# Side-chain swaps in a minibinder against Thermovirga DNA-3-methyladenine glycosylase III

The target was DNA-3-methyladenine glycosylase III from Thermovirga, a member of a family of repair enzymes that remove alkylated bases from DNA.

Target sequence: MPSILDIYGALLNYWGPQNWWPGETTDEICIGAILTQNTNWSNVEKALMNLKRKGLLSISSIASAPKEIIEECLKPAGTYRRKALYLMDFSKQVISQLGCIEKLFTLGPNKARKWLLKQKGIGPETADSILCYGGNFPLLVIDAYTLRLGKRMGWLSPEINSYDKAQEELQLYLPKDPKVLGEFHALIVKHSKEICRKKPRCSMCFMMPCCNAVKDAQI

The site joined the target's N-terminal helix with a stretch rich in cysteine and methionine near its C-terminus. The binder was a helical miniprotein of 65 residues.

Starting binder sequence: MKLKDFLKSFSKKFKKAAKEFLKSFKDFNPSPKDLSEYAYKYFKERGYSKKQVNSFLFAFFLFLP

Predicted structure:
């Protein structure tokens, strides 16, 4: 049986680098992670472009901007009034409590994650996206795609229902390297969207020979 | 897992067909998606199953340096 790390290598060879998280600054990464909730990335890109064109693609600028301008910029991302509220509150808390987002990453992973989880509209998936992609912490983001593929491949128990437990179990088999963990998450999402969908395209899946779900179905 | 152990599941006839397929791309570097599409067509025309093609592609991408 190939290891989970071997499968990471195979996915990387098959799909290529995913170049996650696109953004020139840590601020952009944080803003994008908050905006991507319950929408697709192409919509987030439009919202990030709107912010950039108005000189608002930074935490400090968002913290002091009029609400109505932020809301208009965020329309492509959906639920834009709620997302504007969360993003502006987050930005104000960063400025007032930390000074800049980079200060967050000096607190260590436990304190940084706790601080993020206290912010309205930030769950574990978004918090770990910020920590991994923005702060270079070696954390595997556990989204619905990761849970589904992990259970199908036999990496996770079918009964697993805890974000933290799933993260811990998968991370046991992977290097503590944010580049690897971030890329693995991105490759899982790519494979899950293209091949291993809700109704999986197993006949087109190159991982079929080692897939536990295929073996259990005896196909 | 070693490449050698995985290849034991391949028939001698299929291994030969796989080598011939890869020779056609010696001076041509298709994308992984295009290579996969060509492989499905190539092996289907020669009477091989999608399961066999998936096994070939798995070995190819797993053991690519």
């Amino acid at each position: 049986m190939p290891s989970i790390l071997d499968i990471y290598g195979a996915l990387l060879n098959y799909w290529g680098p995913q170049n996650w998280w696109p953004g020139e600054t840590t601020d952009e990464i944080c803003i994008g992670a908050i905006l991507t909730q319950n929408t697709n990335w192409s919509n987030v890109e439009k919202a990030l472009m709107n912010l950039k064109r108005k000189g608002l693609l930074s935490i400090s600028s968002i913290a002091s901007a009029p609400k109505e301008i932020i809301e208009e910029c965020l329309k492509p991302a959906g639920t834009y009034r709620r997302k504007a509220l969360y993003l502006m509150d987050f930005s104000k808390q960063v400025i007032s409590q930390l000074g800049c987002i980079e200060k967050l990453f000096t607190l260590g992973p436990n304190k940084a994650r706790k601080w993020l989880l206290k912010q309205k509209g930030i769950g574990p998936e978004t918090a770990d996206s910020i920590l991994c992609y923005g702060g270079n912490f070696p954390l595997l983001v556990i989204d619905a795609y990761t849970l589904r593929l992990g259970k199908r491949m036999g990496w996770l128990s079918p009964e697993i229902n805890s974000y933290d437990k799933a993260q811990e179990e998968l991370q046991l088999y992977l290097p503590k390297d944010p580049k690897v963990l971030g890329e693995f998450h991105a490759l899982i999402v790519k494979h899950s969207k293209e091949i291993c969908r809700k109704k999986p395209r197993c006949s087109m899946c190159f991982m079929m020979p080692c897939c536990n779900a295929v073996k259990d179905a005896q196909i | 897992m070693k490449l050698k152990d995985f290849l034991k599941s391949f028939s001698k006839k299929f291994k030969k067909a796989a080598k011939e397929f890869l020779k056609s791309f010696k001076d041509f570097n298709p994308s992984p998606k295009d290579l996969s599409e060509y492989a499905y067509k190539y092996f289907k025309e020669r009477g091989y199953s999608k399961k066999q093609v998936n096994s070939f592609l798995f070995a190819f991408f797993l053991f690519l340096p």

Nothing was measured at the bench: all structures and effects on binding were computed by a model.

At the start, binder helix 4 supplied most of the interface. Its F58 sat among target P2, I7, F206, M207, P209 and C210, its F61 lay against target N13, Y14 and F206, and its L62 met target P2, D6 and A10. Binder N54 hydrogen-bonded to the backbone of target S203. From binder helix 3, P32 rested on target Y14 and Y40 on target M204. Each variant was built from, and compared with, the best design so far, called the incumbent.

1. L57Y and L62F, both in helix 4, were together predicted to impair binding. Binder L57 had grazed target F206, and L62 had fitted against target P2, D6 and A10, but the variant could not be placed reliably. The larger rings may have crowded the interface, though neither swap was tested alone. Both leucines stayed.

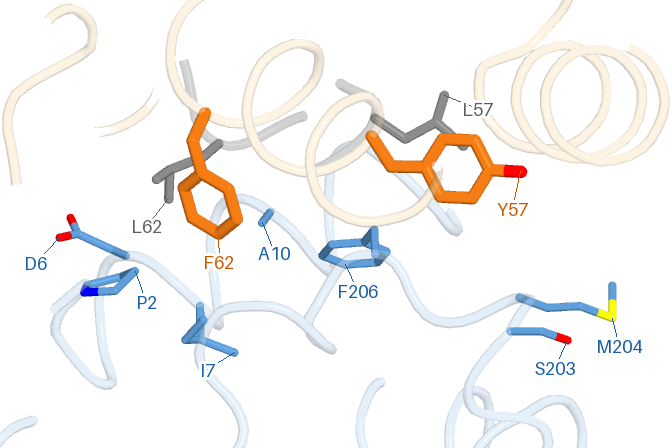
L57Y and L62F near target P2, D6, I7, A10, S203, M204 and F206, with old side chains gray, new ones orange and target residues blue. Here and below, any dashes link polar atoms that lie close in one sampled model; the discussion ignores those that don't recur across predictions.

2. K51Y, in helix 4, outperformed the starting design in silico and became the incumbent. The lysine had only brushed target M208, whereas the tyrosine lay against target P209, and aromatic rings often pair well with proline. Elsewhere, binder Y40 and N54 gained hydrogen bonds to the backbones of target M204 and C205 respectively, and binder K50 reached target S203, while binder L64 lost its backbone hydrogen bond to target N13. This suggested a closer fit around the target's C-terminal stretch.

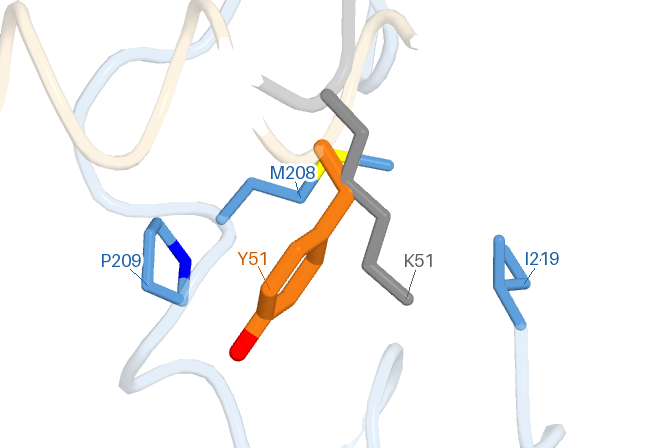
K51Y beside target M208, P209 and I219.

3. F14S, in helix 2, was predicted to be deleterious and was dropped. The phenylalanine had made no lasting contact with the target, yet with serine the binding arrangement became uncertain. A plausible reading is that the ring supported the binder's own fold, which a small polar residue could not do.

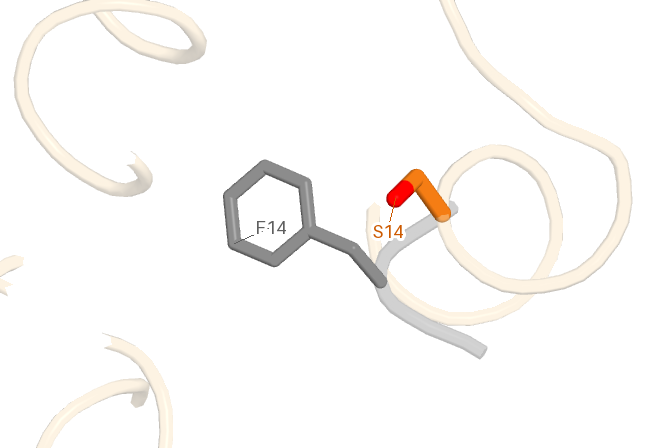
F14S, with no target residue close enough to be drawn.

4. V53A, in helix 4, was predicted to improve binding greatly and was carried forward. Neither valine nor alanine touched the target consistently, so the contacts did not explain the gain. Alanine favors helices more than the β-branched valine does, and it may have steadied helix 4 or let it settle better against the rest of the binder.

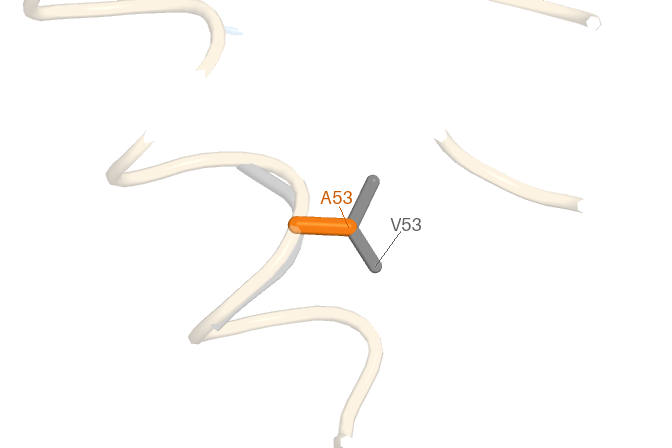
V53A, with no target residue within drawing range.

5. With S55E, in helix 4, the design was predicted to bind worse, so serine stayed. Glutamate turned a glancing contact with target P209 into a fuller one, while binder N54 gained contact with target P209 and lost it with target F206. That shift at N54 may have cost more than the glutamate added.

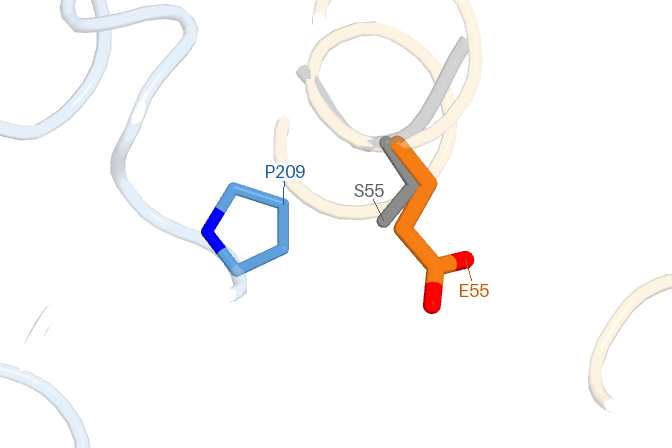
S55E next to target P209.

6. Y40R in helix 3 and K50I in helix 4 were jointly predicted to be beneficial, and both entered the incumbent. Arginine kept the tyrosine's contact with target M204 and the hydrogen bond to its backbone, and also bonded to the backbone of target S203. Isoleucine kept the lysine's contact with target S203 and extended to target M208. Arginine is a good donor for backbone carbonyls, and isoleucine suits a methionine neighbor, but the credit could not be divided between them.

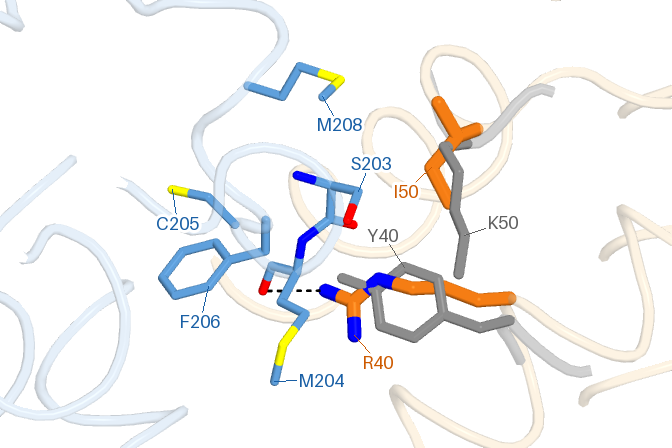
Y40R and K50I with target S203, M204, C205, F206 and M208.

7. P32I, early in helix 3, underperformed by a wide margin in silico and was discarded. Both residues rested on target Y14, so the contacts offered no explanation. Proline's constrained backbone may have helped set the start of the helix.

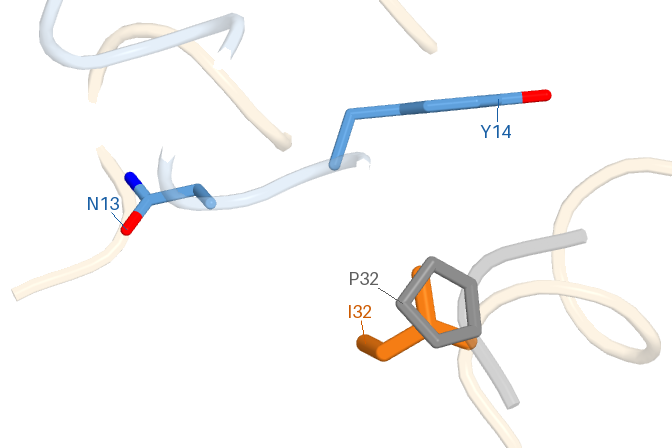
P32I near target N13 and Y14.

8. S36A, also in helix 3, was predicted to be neutral, and the incumbent stood. Serine and alanine each just skimmed target Y14, suggesting that the hydroxyl contributed little at this edge of the interface.

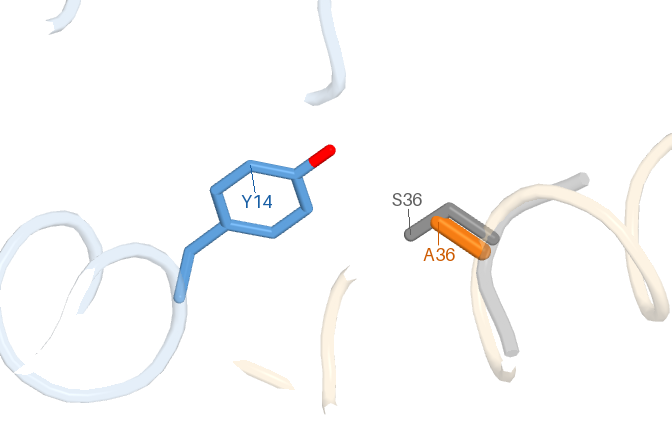
S36A beside target Y14.

9. I50Y, in helix 4, was predicted to impair binding severely. Isoleucine had nestled against target S203 and M208, whereas the tyrosine variant found no dependable placement. Lysine and isoleucine had both been accommodated here, so the bulk and rigidity of the ring were the likely problem. Isoleucine was retained.

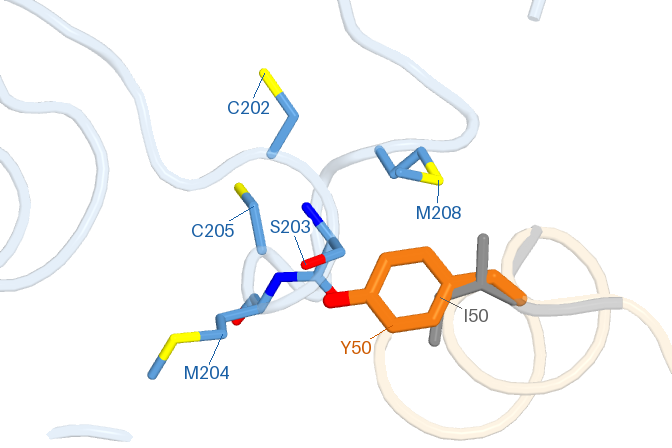
I50Y laid onto the earlier design's pose, with target C202, S203, M204, C205 and M208.

10. L7A, in helix 1, left predicted binding about the same and was not adopted. Neither side chain had a persistent target contact. Binder Y51 gained a hydrogen bond to the backbone of target P209 and binder L62 met target A10, a reminder that added contacts need not bring a predicted benefit.

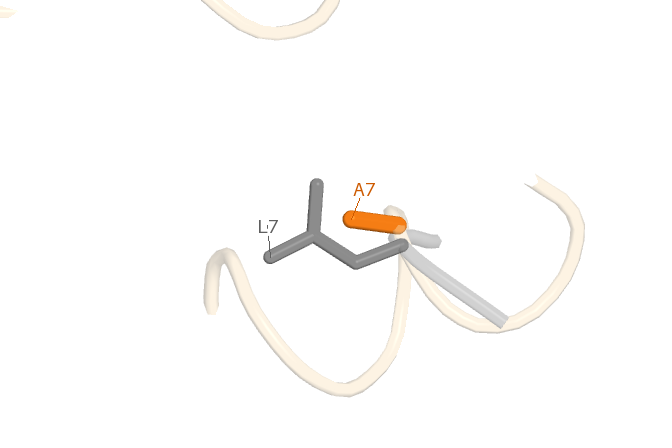
L7A, with no target residue near enough to show.

11. S55E, tried again on the newer incumbent, was predicted to be neutral. By now serine already sat against target P209, and glutamate did likewise, while binder L62 picked up target A10. Binder N54 did not lose target F206 this time, which may explain the difference from variant 5. The swap was not kept.

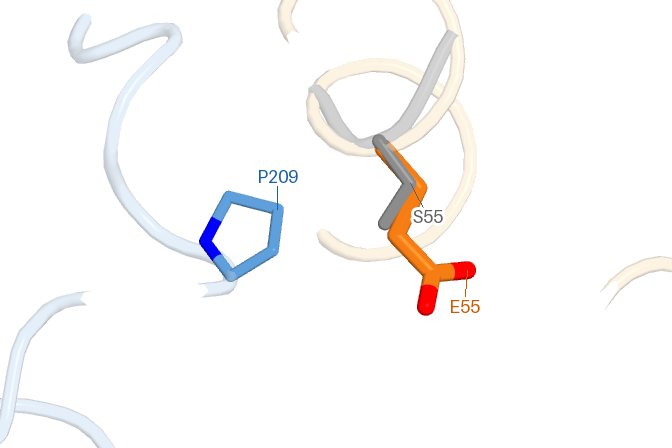
S55E and target P209.

12. Y38E in helix 3, combined with S55E, made no appreciable difference in silico, and neither swap was carried forward. Binder position 38 did not engage the target as either residue, position 55 stayed against target P209, and binder L62 again reached target A10. The extra negative charge appeared to be tolerated without finding a useful partner.

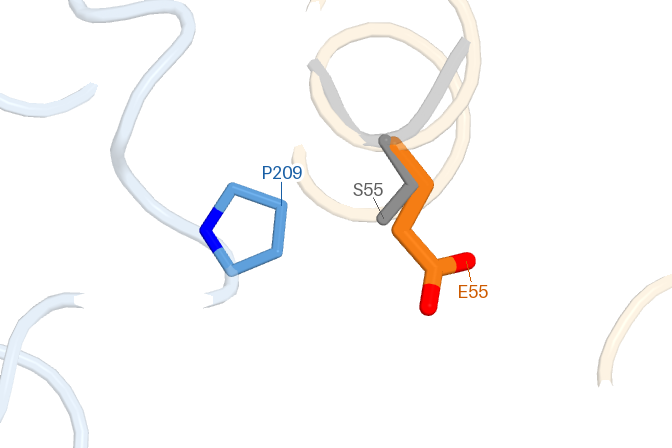
The S55E swap of this pair, beside target P209.

13. The helix 4 pair I50V and N54S was predicted to bind far worse and was rejected. Binder I50 had contacted target S203 and M208, while N54 had hydrogen-bonded to the target S203 backbone and leaned on target F206 and M208. With both shortened, the model could not settle on a placement. Lost reach toward the target seemed likely, although either swap could have been responsible.

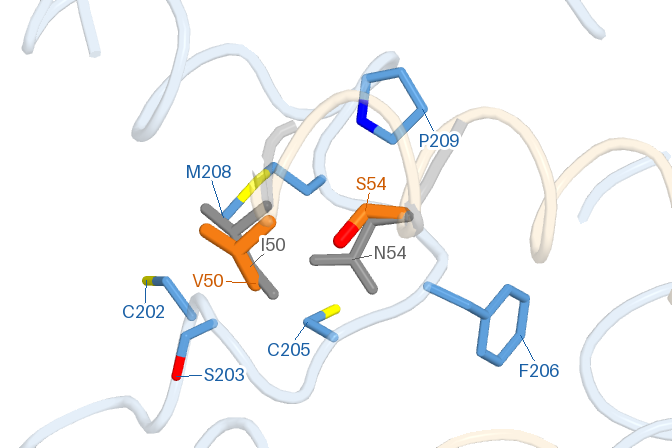
I50V and N54S laid onto the earlier design's pose, with target C202, S203, C205, F206, M208 and P209.

14. R40F, in helix 3, underperformed the incumbent in silico. Arginine's hydrogen bonds to the backbones of target S203 and M204 disappeared, and phenylalanine made only faint contact with those residues. Unlike arginine or the original tyrosine, it has no side-chain donor, which pointed to hydrogen bonding as this position's job. Arginine stayed.

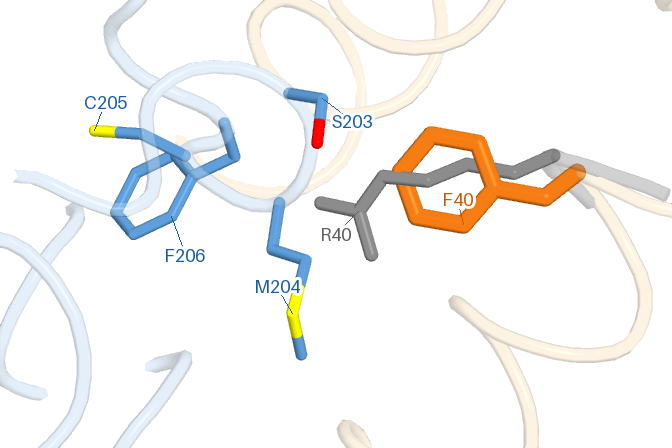
R40F near target S203, M204, C205 and F206.

15. R40Y and N54I together were predicted to be strongly deleterious, and both were dropped. Binder R40 and N54 had each bonded to the target backbone at S203, and the variant had no trustworthy bound arrangement. Because tyrosine had been workable at position 40 earlier, suspicion fell more on N54I, whose side chain cannot hydrogen-bond, but that swap was not isolated.

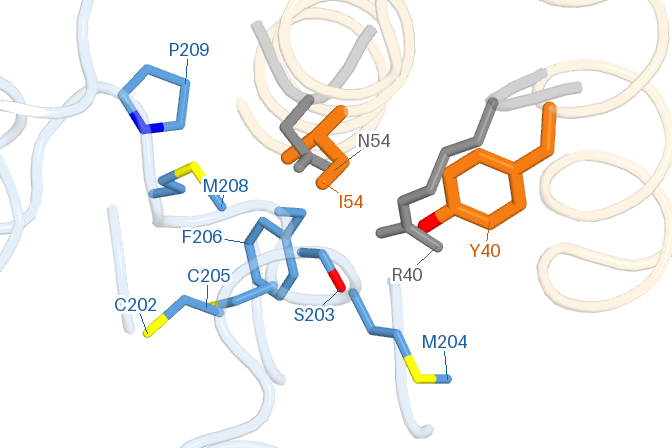
R40Y and N54I with target C202, S203, M204, C205, F206, M208 and P209.

16. F61L, in helix 4, was predicted to impair binding and was set aside. Leucine kept the contacts with target A10, N13, Y14 and F206, along with the backbone hydrogen bond to N13. Binder P32 gained target N13, while binder N54 lost target M208. The ring probably filled the space by the target's aromatic Y14 and F206 better than leucine could.

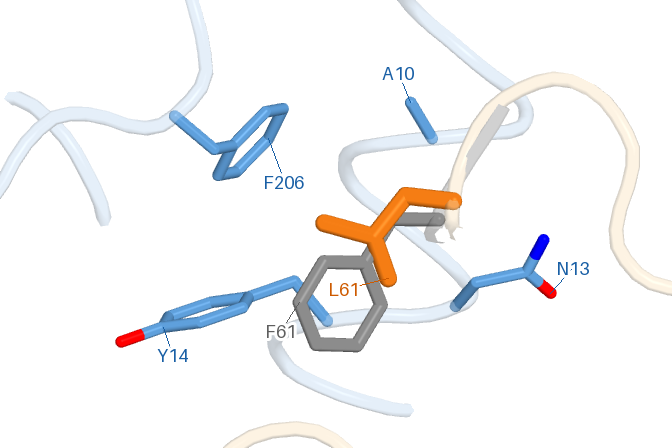
F61L among target A10, N13, Y14 and F206.

17. With P32N in helix 3 and Y51H in helix 4, the variant was predicted to bind worse, and the incumbent held. Asparagine stayed against target Y14 and added hydrogen bonds to the backbones of target N13 and Y14. Histidine kept target P209 but lost target M208, which the tyrosine had by then been contacting, and binder N54 gained target P209. Losing the proline, the larger ring or both may have outweighed the new bonds.

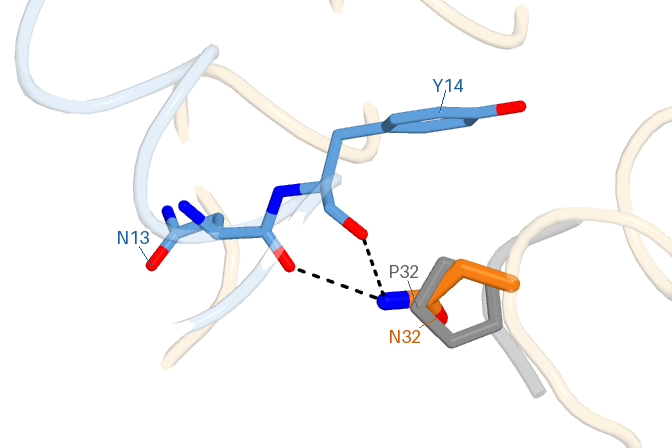
The P32N swap of this pair, near target N13 and Y14.

The best design overall was variant 6, which carried Y40R, K50I, K51Y and V53A. It was predicted to bind far better than the start, and its interface was modelled with confidence.

Final binder sequence: MKLKDFLKSFSKKFKKAAKEFLKSFKDFNPSPKDLSEYARKYFKERGYSIYQANSFLFAFFLFLP

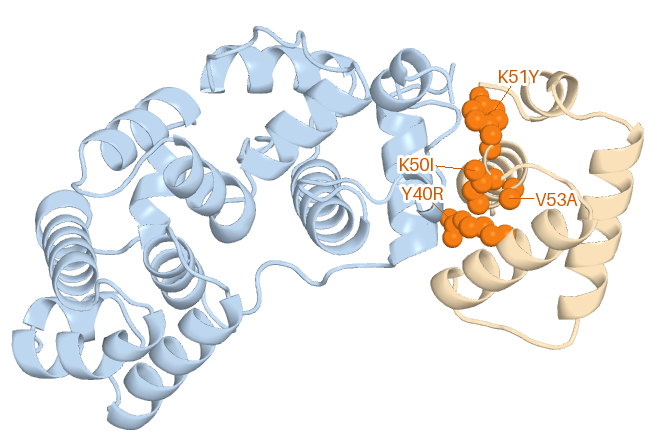
The final complex, with the target pale blue, the binder pale orange and side chains that differ from the start as orange spheres.

For this target, the predictions favored a hydrophobic helix face flanked by hydrogen bonds to the target backbone. Binder F58 sat at the center, between the target's two terminal regions, though it was never varied. Beside it, phenylalanine was preferred to leucine at binder position 61. Around target M208 and P209, the favored design had tyrosine at binder position 51 and isoleucine at 50. The target backbone at S203 and M204 was best served by donors with enough reach, binder R40 and N54. Alanine at binder position 53, proline at 32 and phenylalanine at 14 were also favored, probably for the binder's own shape.

The predictions argued against tyrosine at binder position 50, phenylalanine at 40, and aromatic rings at 57 and 62 together, and both variants that replaced N54 fared far worse, each alongside another swap. Glutamate at 55 was neutral at best, while the swaps tried at 7, 36 and 38 brought no predicted gain.